The target is deoxynucleotide monophosphate kinase.

Target sequence: MIIGLTGKARSGKDTVAAHLQEAYKFHHYWFSKPMKDACRSMFGWGDEHLYGELKEEVDQRYGISPRVALQTLGTEWGRNTINSDLWILRAQKEIEQHENIVISDCRFDNEAAAVISSGGIVIEIVRQDINQVAAHSSESGISSSLINYQIENNGTLPELYRSVDKFLIDAIAA

Starting binder sequence: SRNLSGLSPSARRAALRRGRRRRQARRDVVEKYSEEIKAGTLTEEEDPSIVQEAFAAGDRAAALQ

Structure prediction before any mutation:
Amino acid sequence: MIIGLTGKARSGKDTVAAHLQEAYKFHHYWFSKPMKDACRSMFGWGDEHLYGELKEEVDQRYGISPRVALQTLGTEWGRNTINSDLWILRAQKEIEQHENIVISDCRFDNEAAAVISSGGIVIEIVRQDINQVAAHSSESGISSSLINYQIENNGTLPELYRSVDKFLIDAIAA
Amino acid sequence: SRNLSGLSPSARRAALRRGRRRRQARRDVVEKYSEEIKAGTLTEEEDPSIVQEAFAAGDRAAALQ
């Protein structure tokens, strides 16, 4: 089973991916993973630089922040110099290697389309604050026609897990 | 797997048969619990158990040839 997750920052995408991984042994992948792994090797950076609080800070050793290094590797080199589909092709290779995979950072139409073309399902995680107007589903730039399922994360963690489990029952039955 | 490129015709057919058996075994588990699911009993412990049983049945069916 192939699942792509989309949604705003802090919508609960990583929480849903963790549930799939922990309860159902899904392989967890993300489109930025190969860039993070490459920068780990090239710069000797740890998780605090690549995923954590130091990501935005200039590393004085190199004169560059982890964010800028990752953006330059991913965009200027990867997409613009090597292949505009480079990271899609890399993710498709990961998909073929795992029976059950969740890709937690579908942000663009081509990423969502790649999940769907591989026989996967794209889920939008929607979280609404009680003090805010409803967030539009297209903030990340994904067309609503590429979103196959929606899960609302407006309650407790157990409620979110139940919504994921009901999705899996529906997907198995289809 | 979803991408079967690079497999021989016989290996591709075997992979497709495994995939069909896996999916059917998963569906059979969900069908076994269809009344409880439709009733919306919302027994939150049963939903994870049904899914885990379905995946386990799928894996066993795929391993049988």
């Amino acid at each position: 089973m192939i699942i792509g997750l989309t949604g705003k920052a802090r919508s609960g995408k990583d929480t849903v991916a963790a549930h799939l991984q922990e309860a159902y042994k899904f392989h967890h992948y993300w489109f930025s993973k190969p860039m993070k792994d490459a920068c780990r090797s090239m710069f000797g950076w740890g998780d605090e630089h690549l995923y954590g609080e130091l990501k935005e800070e200039v590393d004085q050793r190199y004169g560059i922040s982890p964010r800028v290094a990752l953006q330059t590797l991913g965009t200027e080199w990867g997409r613009n110099t090597i292949n505009s589909d480079l990271w899609i092709l890399r993710a498709q290779k990961e998909i073929e290697q795992h029976e059950n995979i969740v890709i937690s950072d579908c942000r663009f139409d081509n990423e969502a389309a790649a999940v769907i073309s591989s026989g996967g399902i794209v889920i939008e995680i929607v979280r609404q604050d009680i003090n805010q107007v409803a967030a539009h589903s297209s903030e990340s730039g994904i067309s609503s026609s590429l979103i196959n399922y929606q899960i609302e994360n407006n309650g407790t963690l157990p409620e979110l897990y139940r919504s994921v489990d009901k999705f899996l029952i529906d997907a198995i039955a289809a | 797997s979803r991408n079967l490129s690079g497999l021989s015709p016989s290996a591709r057919r075997a992979a497709l048969r495994r995939g069909r058996r896996r999916r059917q075994a998963r569906r059979d588990v969900v069908e076994k619990y269809s009344e409880e699911i439709k009733a919306g009993t919302l027994t939150e412990e049963e939903d994870p158990s049904i899914v885990q049983e379905a995946f386990a049945a799928g894996d066993r069916a795929a391993a049988l040839q």

Every structure and outcome described here is a computed prediction, and none has been measured in an experiment.

Trial 1. Can you tell whether V30→W, in the binder's first helix, compromises binding?

Result: Yes, predicted binding is severely compromised. V30 rests against the target's I172, whereas the tryptophan variant cannot be placed reliably on the target. The bulky indole ring probably needs more room than this hydrophobic contact offers. The starting design remains the running best.

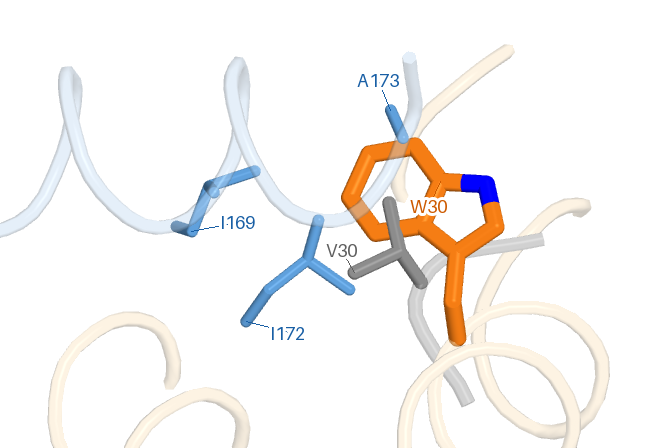
V30→W beside the target's I169, I172 and A173, with the old side chain gray, the new one orange and target residues blue. Dashes in these pictures mark polar contacts in a single prediction; the text goes by what most predictions agree on, which may be fewer bonds.

Trial 2. Does R27→N, also in the first helix, give better affinity than the running best has?

Result: No, predicted affinity is poorer. R27 only grazes the target's I172, A173 and A174, yet with the shorter, neutral asparagine the binder's position becomes uncertain. Such faint contacts do not explain the loss, and the arginine stays.

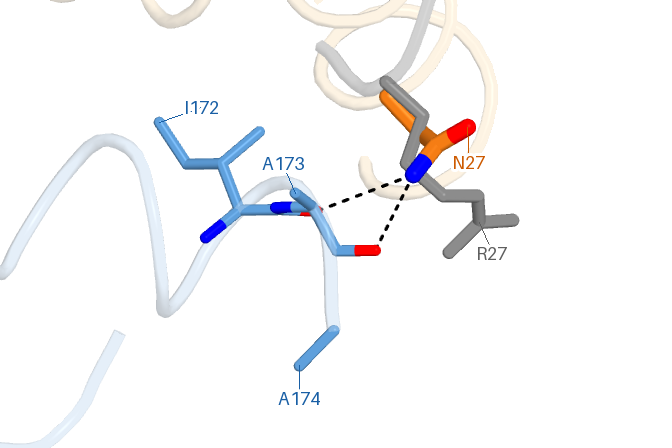
R27→N with the target's I172, A173 and A174.

Trial 3. Would you say that R22→K, earlier in that helix, damages the interface?

Result: Yes, binding is expected to suffer. R22 lies against the target's E99 and forms a salt bridge with it. Lysine keeps the positive charge but yields no dependable complex, which suggests that arginine's reach or its broad guanidinium group matters too.

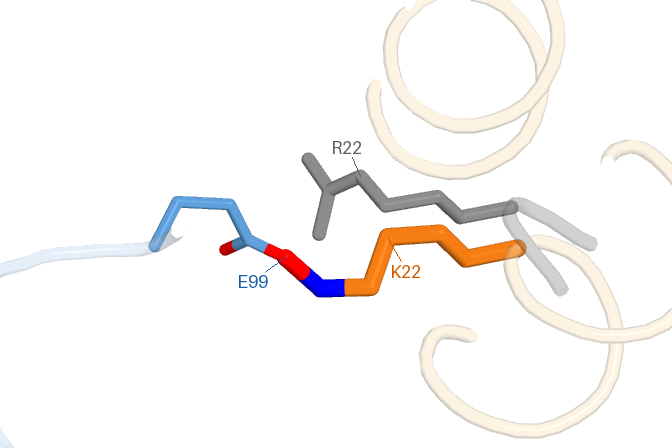
R22→K with the target's E99.

Trial 4. Does R22→E compromise binding?

Result: Yes, predicted binding is weaker. Glutamate cannot replace the salt bridge to the target's E99, and no trustworthy bound arrangement emerges. Repulsion between the two acids may contribute, although the lysine result indicates that charge is only part of the story. R22 is retained.

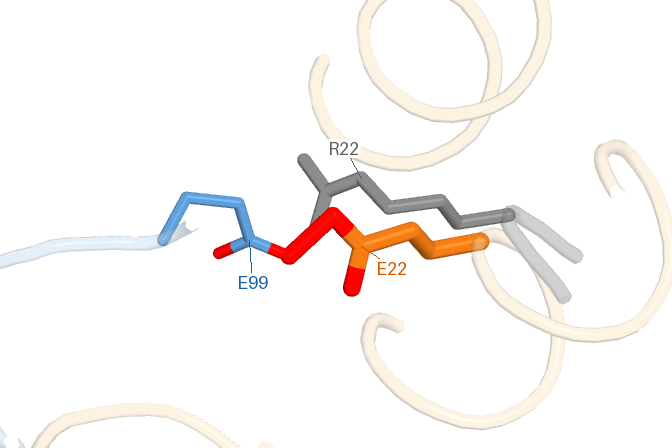
R22→E with the target's E99.

Trial 5. Does L42→V, in the loop between the binder's helices, improve on the affinity of the running best?

Result: No, computed affinity falls. L42 makes no lasting contact with the target, but the valine variant has no clear binding position. The contacts leave this unexplained; perhaps a beta-branched residue alters the loop that sets the two helices in place. Leucine stays.

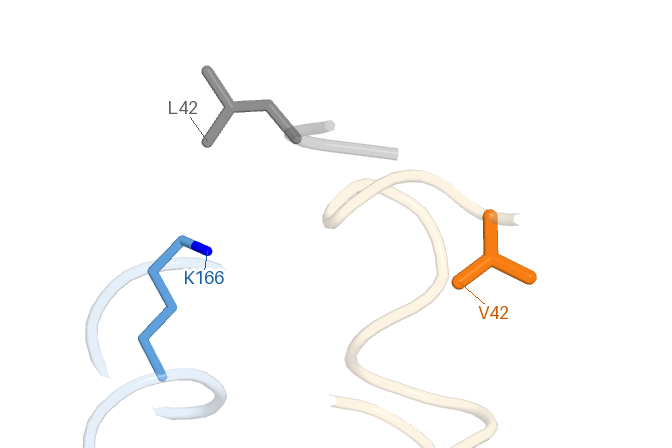
L42→V, with the variant laid onto the earlier design's pose, near the target's K166.

Trial 6. Is F55→H, in the binder's second helix, likely to damage the interface?

Result: Yes, predicted binding suffers badly. F55 nestles among the target's M1, Y24, F26 and I172, a largely hydrophobic cluster, and the histidine variant cannot be positioned with confidence. A smaller, more polar ring is presumably a poor match for these neighbors, so phenylalanine remains.

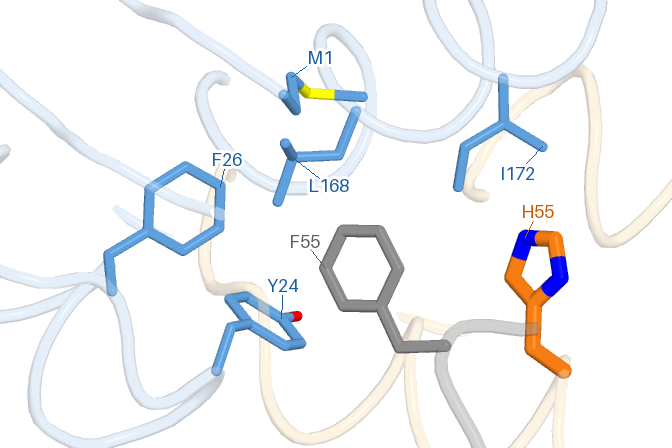
F55→H, with the variant laid onto the earlier design's pose, among the target's M1, Y24, F26, L168 and I172.

Trial 7. Can you tell whether E44→P, near the start of the second helix, compromises binding?

Result: It doesn't; it strengthens predicted binding, and this becomes the running best. E44 lies against the target's R162 and forms a salt bridge, while P44 meets the target's I169 instead. The binder's V30 also reaches I169 as D47 leaves it, and the binder's E45 settles against the target's R162 and D165. Proline is often comfortable in a helix's first turn and may help seat this end of the binder.

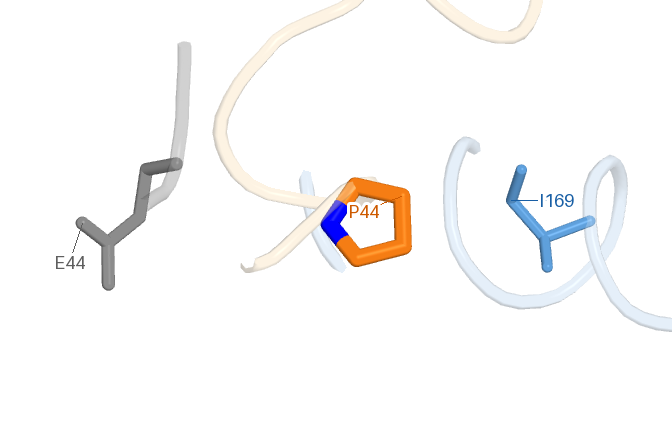
E44→P, with the old binder laid onto the new pose, beside the target's I169.

Trial 8. Does R22→Y give better affinity than the running best has?

Result: No, modelled affinity is poorer. Tyrosine still lies against the target's E99 and adds a hydrogen bond to N100, but cannot form arginine's salt bridge. The binder's R26 loses its own bridge to E99 too. New contacts from R26 to the target's I172, and from the binder's F55 to N100, apparently do not compensate. R22 stays.

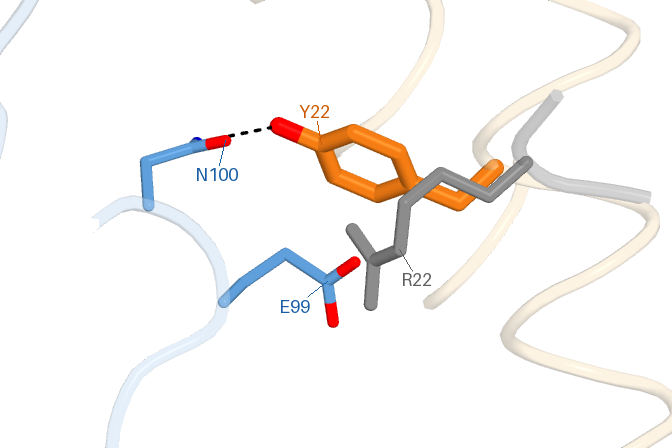
R22→Y with the target's E99 and N100.

Trial 9. Would you expect V30→I to damage the interface?

Result: No, it is predicted to benefit binding, and it joins P44 in the running best. V30 touches the target's I169 and I172, whereas I30 touches only I172, so the contacts alone do not account for the gain. One extra carbon may fill the space more snugly without tryptophan's bulk.

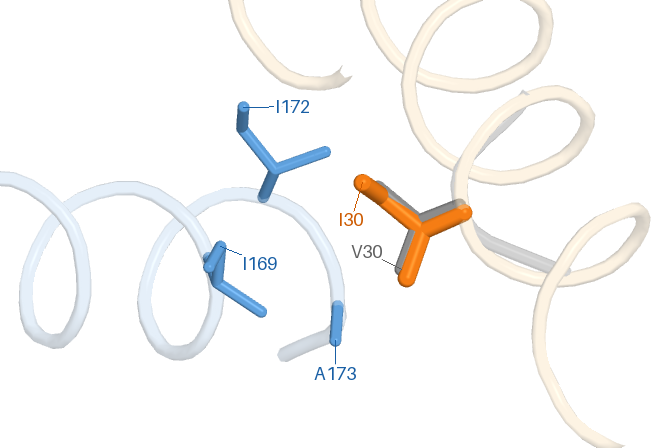
V30→I with the target's I169, I172 and A173.

Trial 10. Does R26→L, in the first helix, compromise binding?

Result: Yes, computed binding is weaker, and R26 is kept. The arginine forms a salt bridge with the target's E99 and a hydrogen bond with N100; leucine rests on the target's I172 instead. The binder's R22 loses its packing against E99, and its F55 shifts from I172 to N100. Removing a positive charge near E99 may unsettle these neighbors.

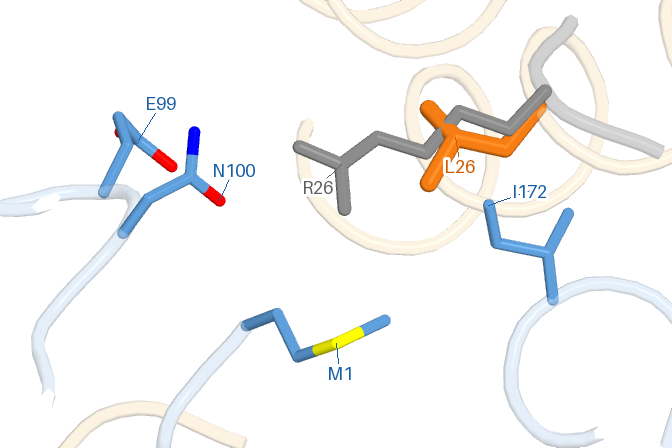
R26→L with the target's M1, E99, N100 and I172.

Trial 11. Does F55→L give the binder better affinity than the running best has?

Result: No, predicted affinity is poorer, so F55 stays. Of phenylalanine's partners on the target, M1, Y24, F26 and I172, leucine keeps only Y24. The binder's A54 picks up I172, but its acidic D59 moves against the target's like-charged E99, while R22 loses its packing there and R26 its salt bridge. Taken with histidine, this suggests that the site needs both size and hydrophobicity.

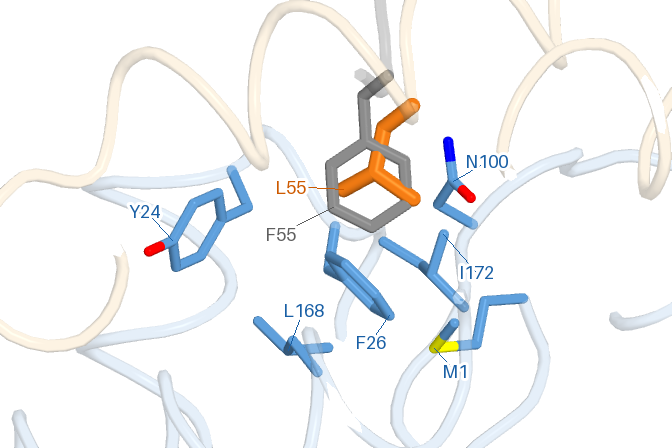
F55→L with the target's M1, Y24, F26, N100, L168 and I172.

Trial 12. Would you say that P48→Q, within the second helix, damages the interface?

Result: No, predicted binding benefits greatly, and Q48 joins P44 and I30 in the running best. Proline touches the target's Y24, while glutamine reaches both Y24 and A23. The binder also resettles: I30 meets the target's I169, P44 moves from I169 to R162, the L42 backbone hydrogen-bonds to R162, and E45 leaves R162 and D165. Glutamine's reach may help, as may restoring the backbone NH that proline lacks.

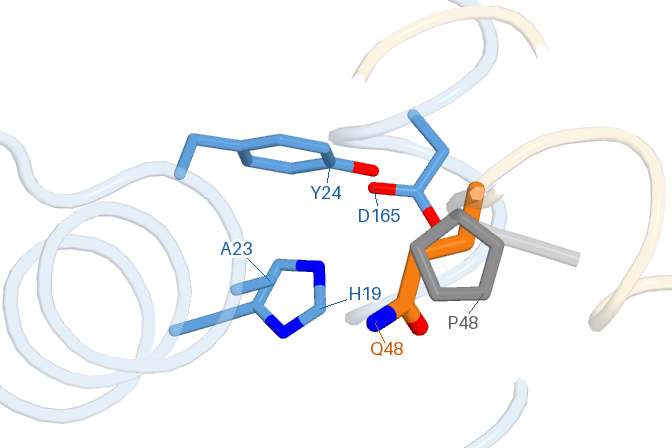
P48→Q with the target's H19, A23, Y24 and D165.

Trial 13. Can you tell whether P44→R compromises binding?

Result: No, predicted binding is intact at about the same level, and the running best keeps P44. Arginine maintains the contact with the target's R162 and adds P158, while the binder's F55 gains the target's L168. Since such different side chains fare alike, the earlier gain here may owe more to removing glutamate than to adding proline.

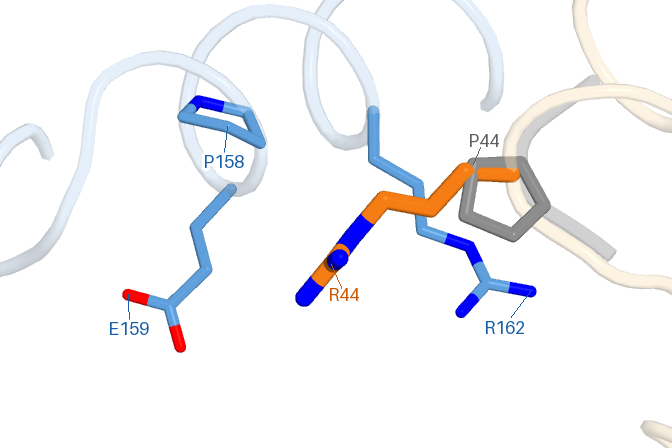
P44→R with the target's P158, E159 and R162.

Trial 14. Does R26→K improve on the affinity of the running best?

Result: No, modelled affinity is about equal, and R26 stays. Lysine gives up the salt bridge to the target's E99 and merely brushes I172, while the binder's F55 gains a contact with the target's N100. That particular bridge therefore seems dispensable. Because leucine fares worse, a positive or polar side chain may be what counts.

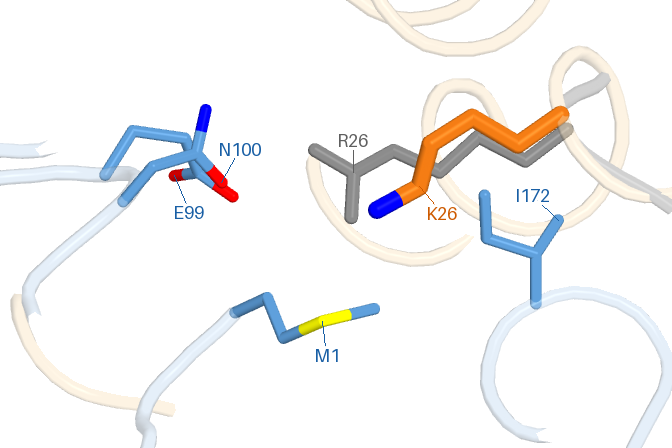
R26→K with the target's M1, E99, N100 and I172.

Trial 15. Is Q48→R likely to damage the interface?

Result: No, binding is expected to hold about level, and the running best keeps Q48. Arginine retains the target's Y24, trades A23 for H19 and D165, and forms a salt bridge with D165. The binder's F55 also gains the target's L168. The added bridge brings no clear advantage, suggesting that either long, helix-friendly side chain will serve.

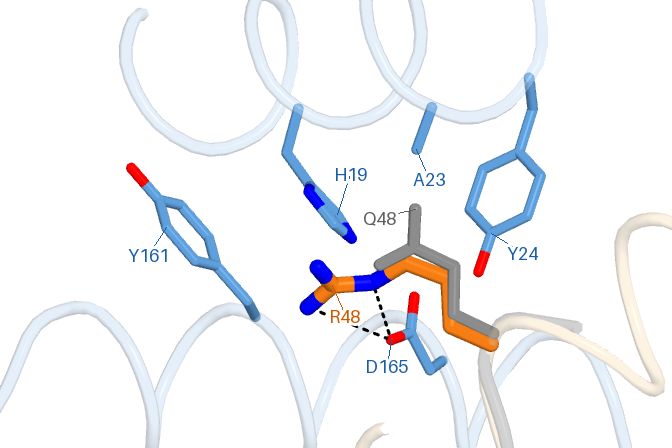
Q48→R with the target's H19, A23, Y24, Y161 and D165.

Trial 16. Does D47→E, in the second helix, compromise binding?

Result: No, computed binding is essentially unchanged, and D47 remains. Both acids touch the target's I169 and form a salt bridge with R162. The longer glutamate also lies against R162 and bridges to K166. The extra pairing may earn little because water competes for charged groups and a longer chain costs more to hold still.

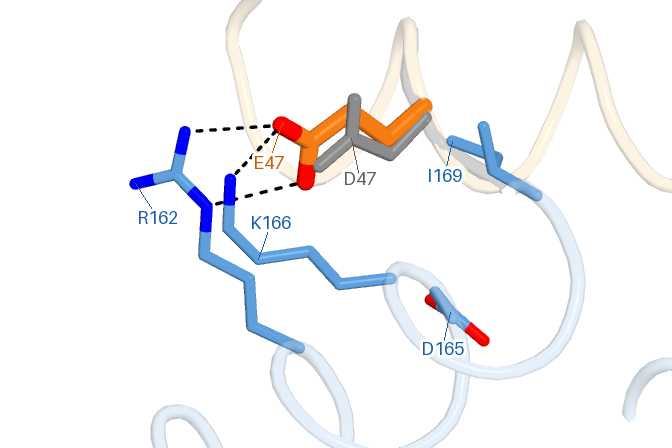
D47→E with the target's R162, D165, K166 and I169.

Trial 17. Does Q52→A, further along that helix, give better affinity than the running best has?

Result: No, predicted affinity is about equal, so Q52 stays. Glutamine hydrogen-bonds to the backbone of the target's A23 and leans on Y24, whereas alanine only skims Y24. Those contacts seem to contribute little, or alanine's strong preference for helices offsets their loss.

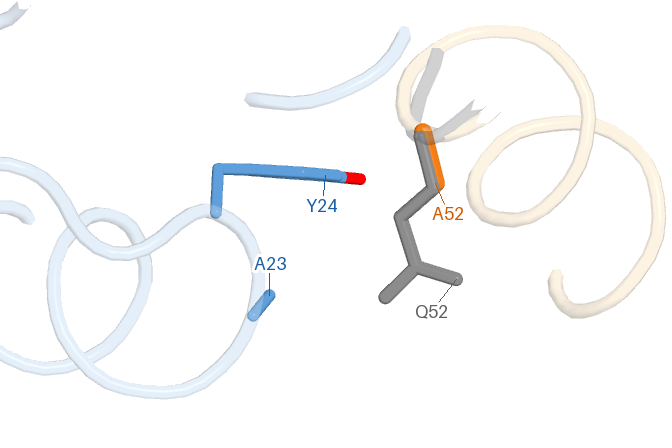
Q52→A with the target's A23 and Y24.

Trial 18. Would you expect I30→D to damage the interface?

Result: Yes, predicted binding suffers severely, and I30 is retained. Isoleucine fits against the target's I169 and I172, but aspartate holds no consistent contact. The binder's R26 also loses its salt bridge to the target's E99, and its R27 leaves the target's A173. A short, charged side chain is probably ill suited to this oily surface.

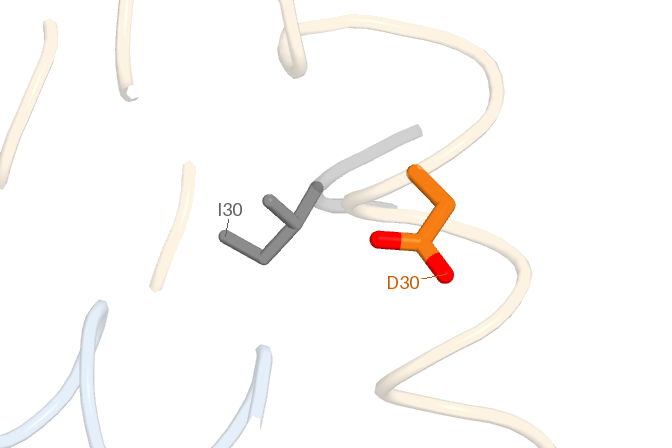
I30→D, with the old binder laid onto the new pose and no target residue close enough to be drawn.

The best design overall comes from trial 12 and carries V30→I, E44→P and P48→Q. It is predicted to bind far better than the starting design, and its interface is modelled with confidence.

Final binder sequence: SRNLSGLSPSARRAALRRGRRRRQARRDVIEKYSEEIKAGTLTPEEDQSIVQEAFAAGDRAAALQ

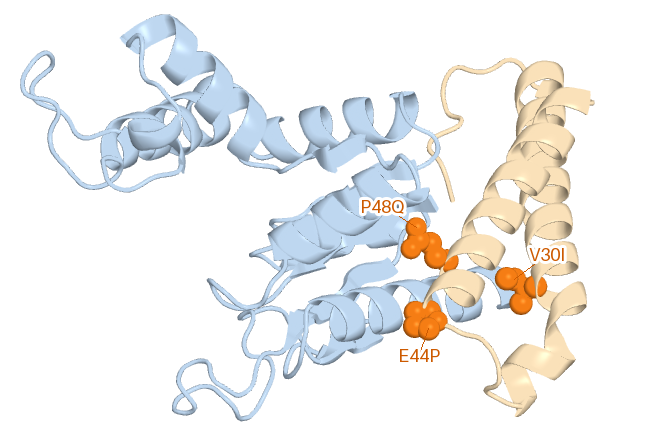
The whole final complex, with the target pale blue, the binder pale orange and the side chains that differ from the start as orange spheres.

The predictions favor a binder that covers the target's hydrophobic surface around M1, Y24, F26, L168, I169 and I172. Binder position 55 does best with a large, nonpolar aromatic ring, and position 30 with a medium-sized aliphatic side chain, isoleucine ahead of valine. The binder's I37, V51 and A54 add to this packing, though no trial tests them.

Beside the target's E99, the predictions favor arginine specifically at binder position 22, and arginine or lysine at 26. The binder's R2 and N3, also untested, contact the target's E99 and E96 respectively. R27 and L42 are worth keeping despite their modest contacts. In the second helix, position 48 favors glutamine or arginine against the target's Y24. There is more freedom at 44 (proline or arginine), 47 (either acid) and 52 (glutamine or alanine).

The predictions argue against tryptophan or aspartate at binder position 30, histidine or leucine at 55, lysine, glutamate or tyrosine at 22, leucine at 26, glutamate at 44 and proline at 48. They give little reason to pursue extra salt bridges to the target's D165 or K166, which leave expected binding about where it is.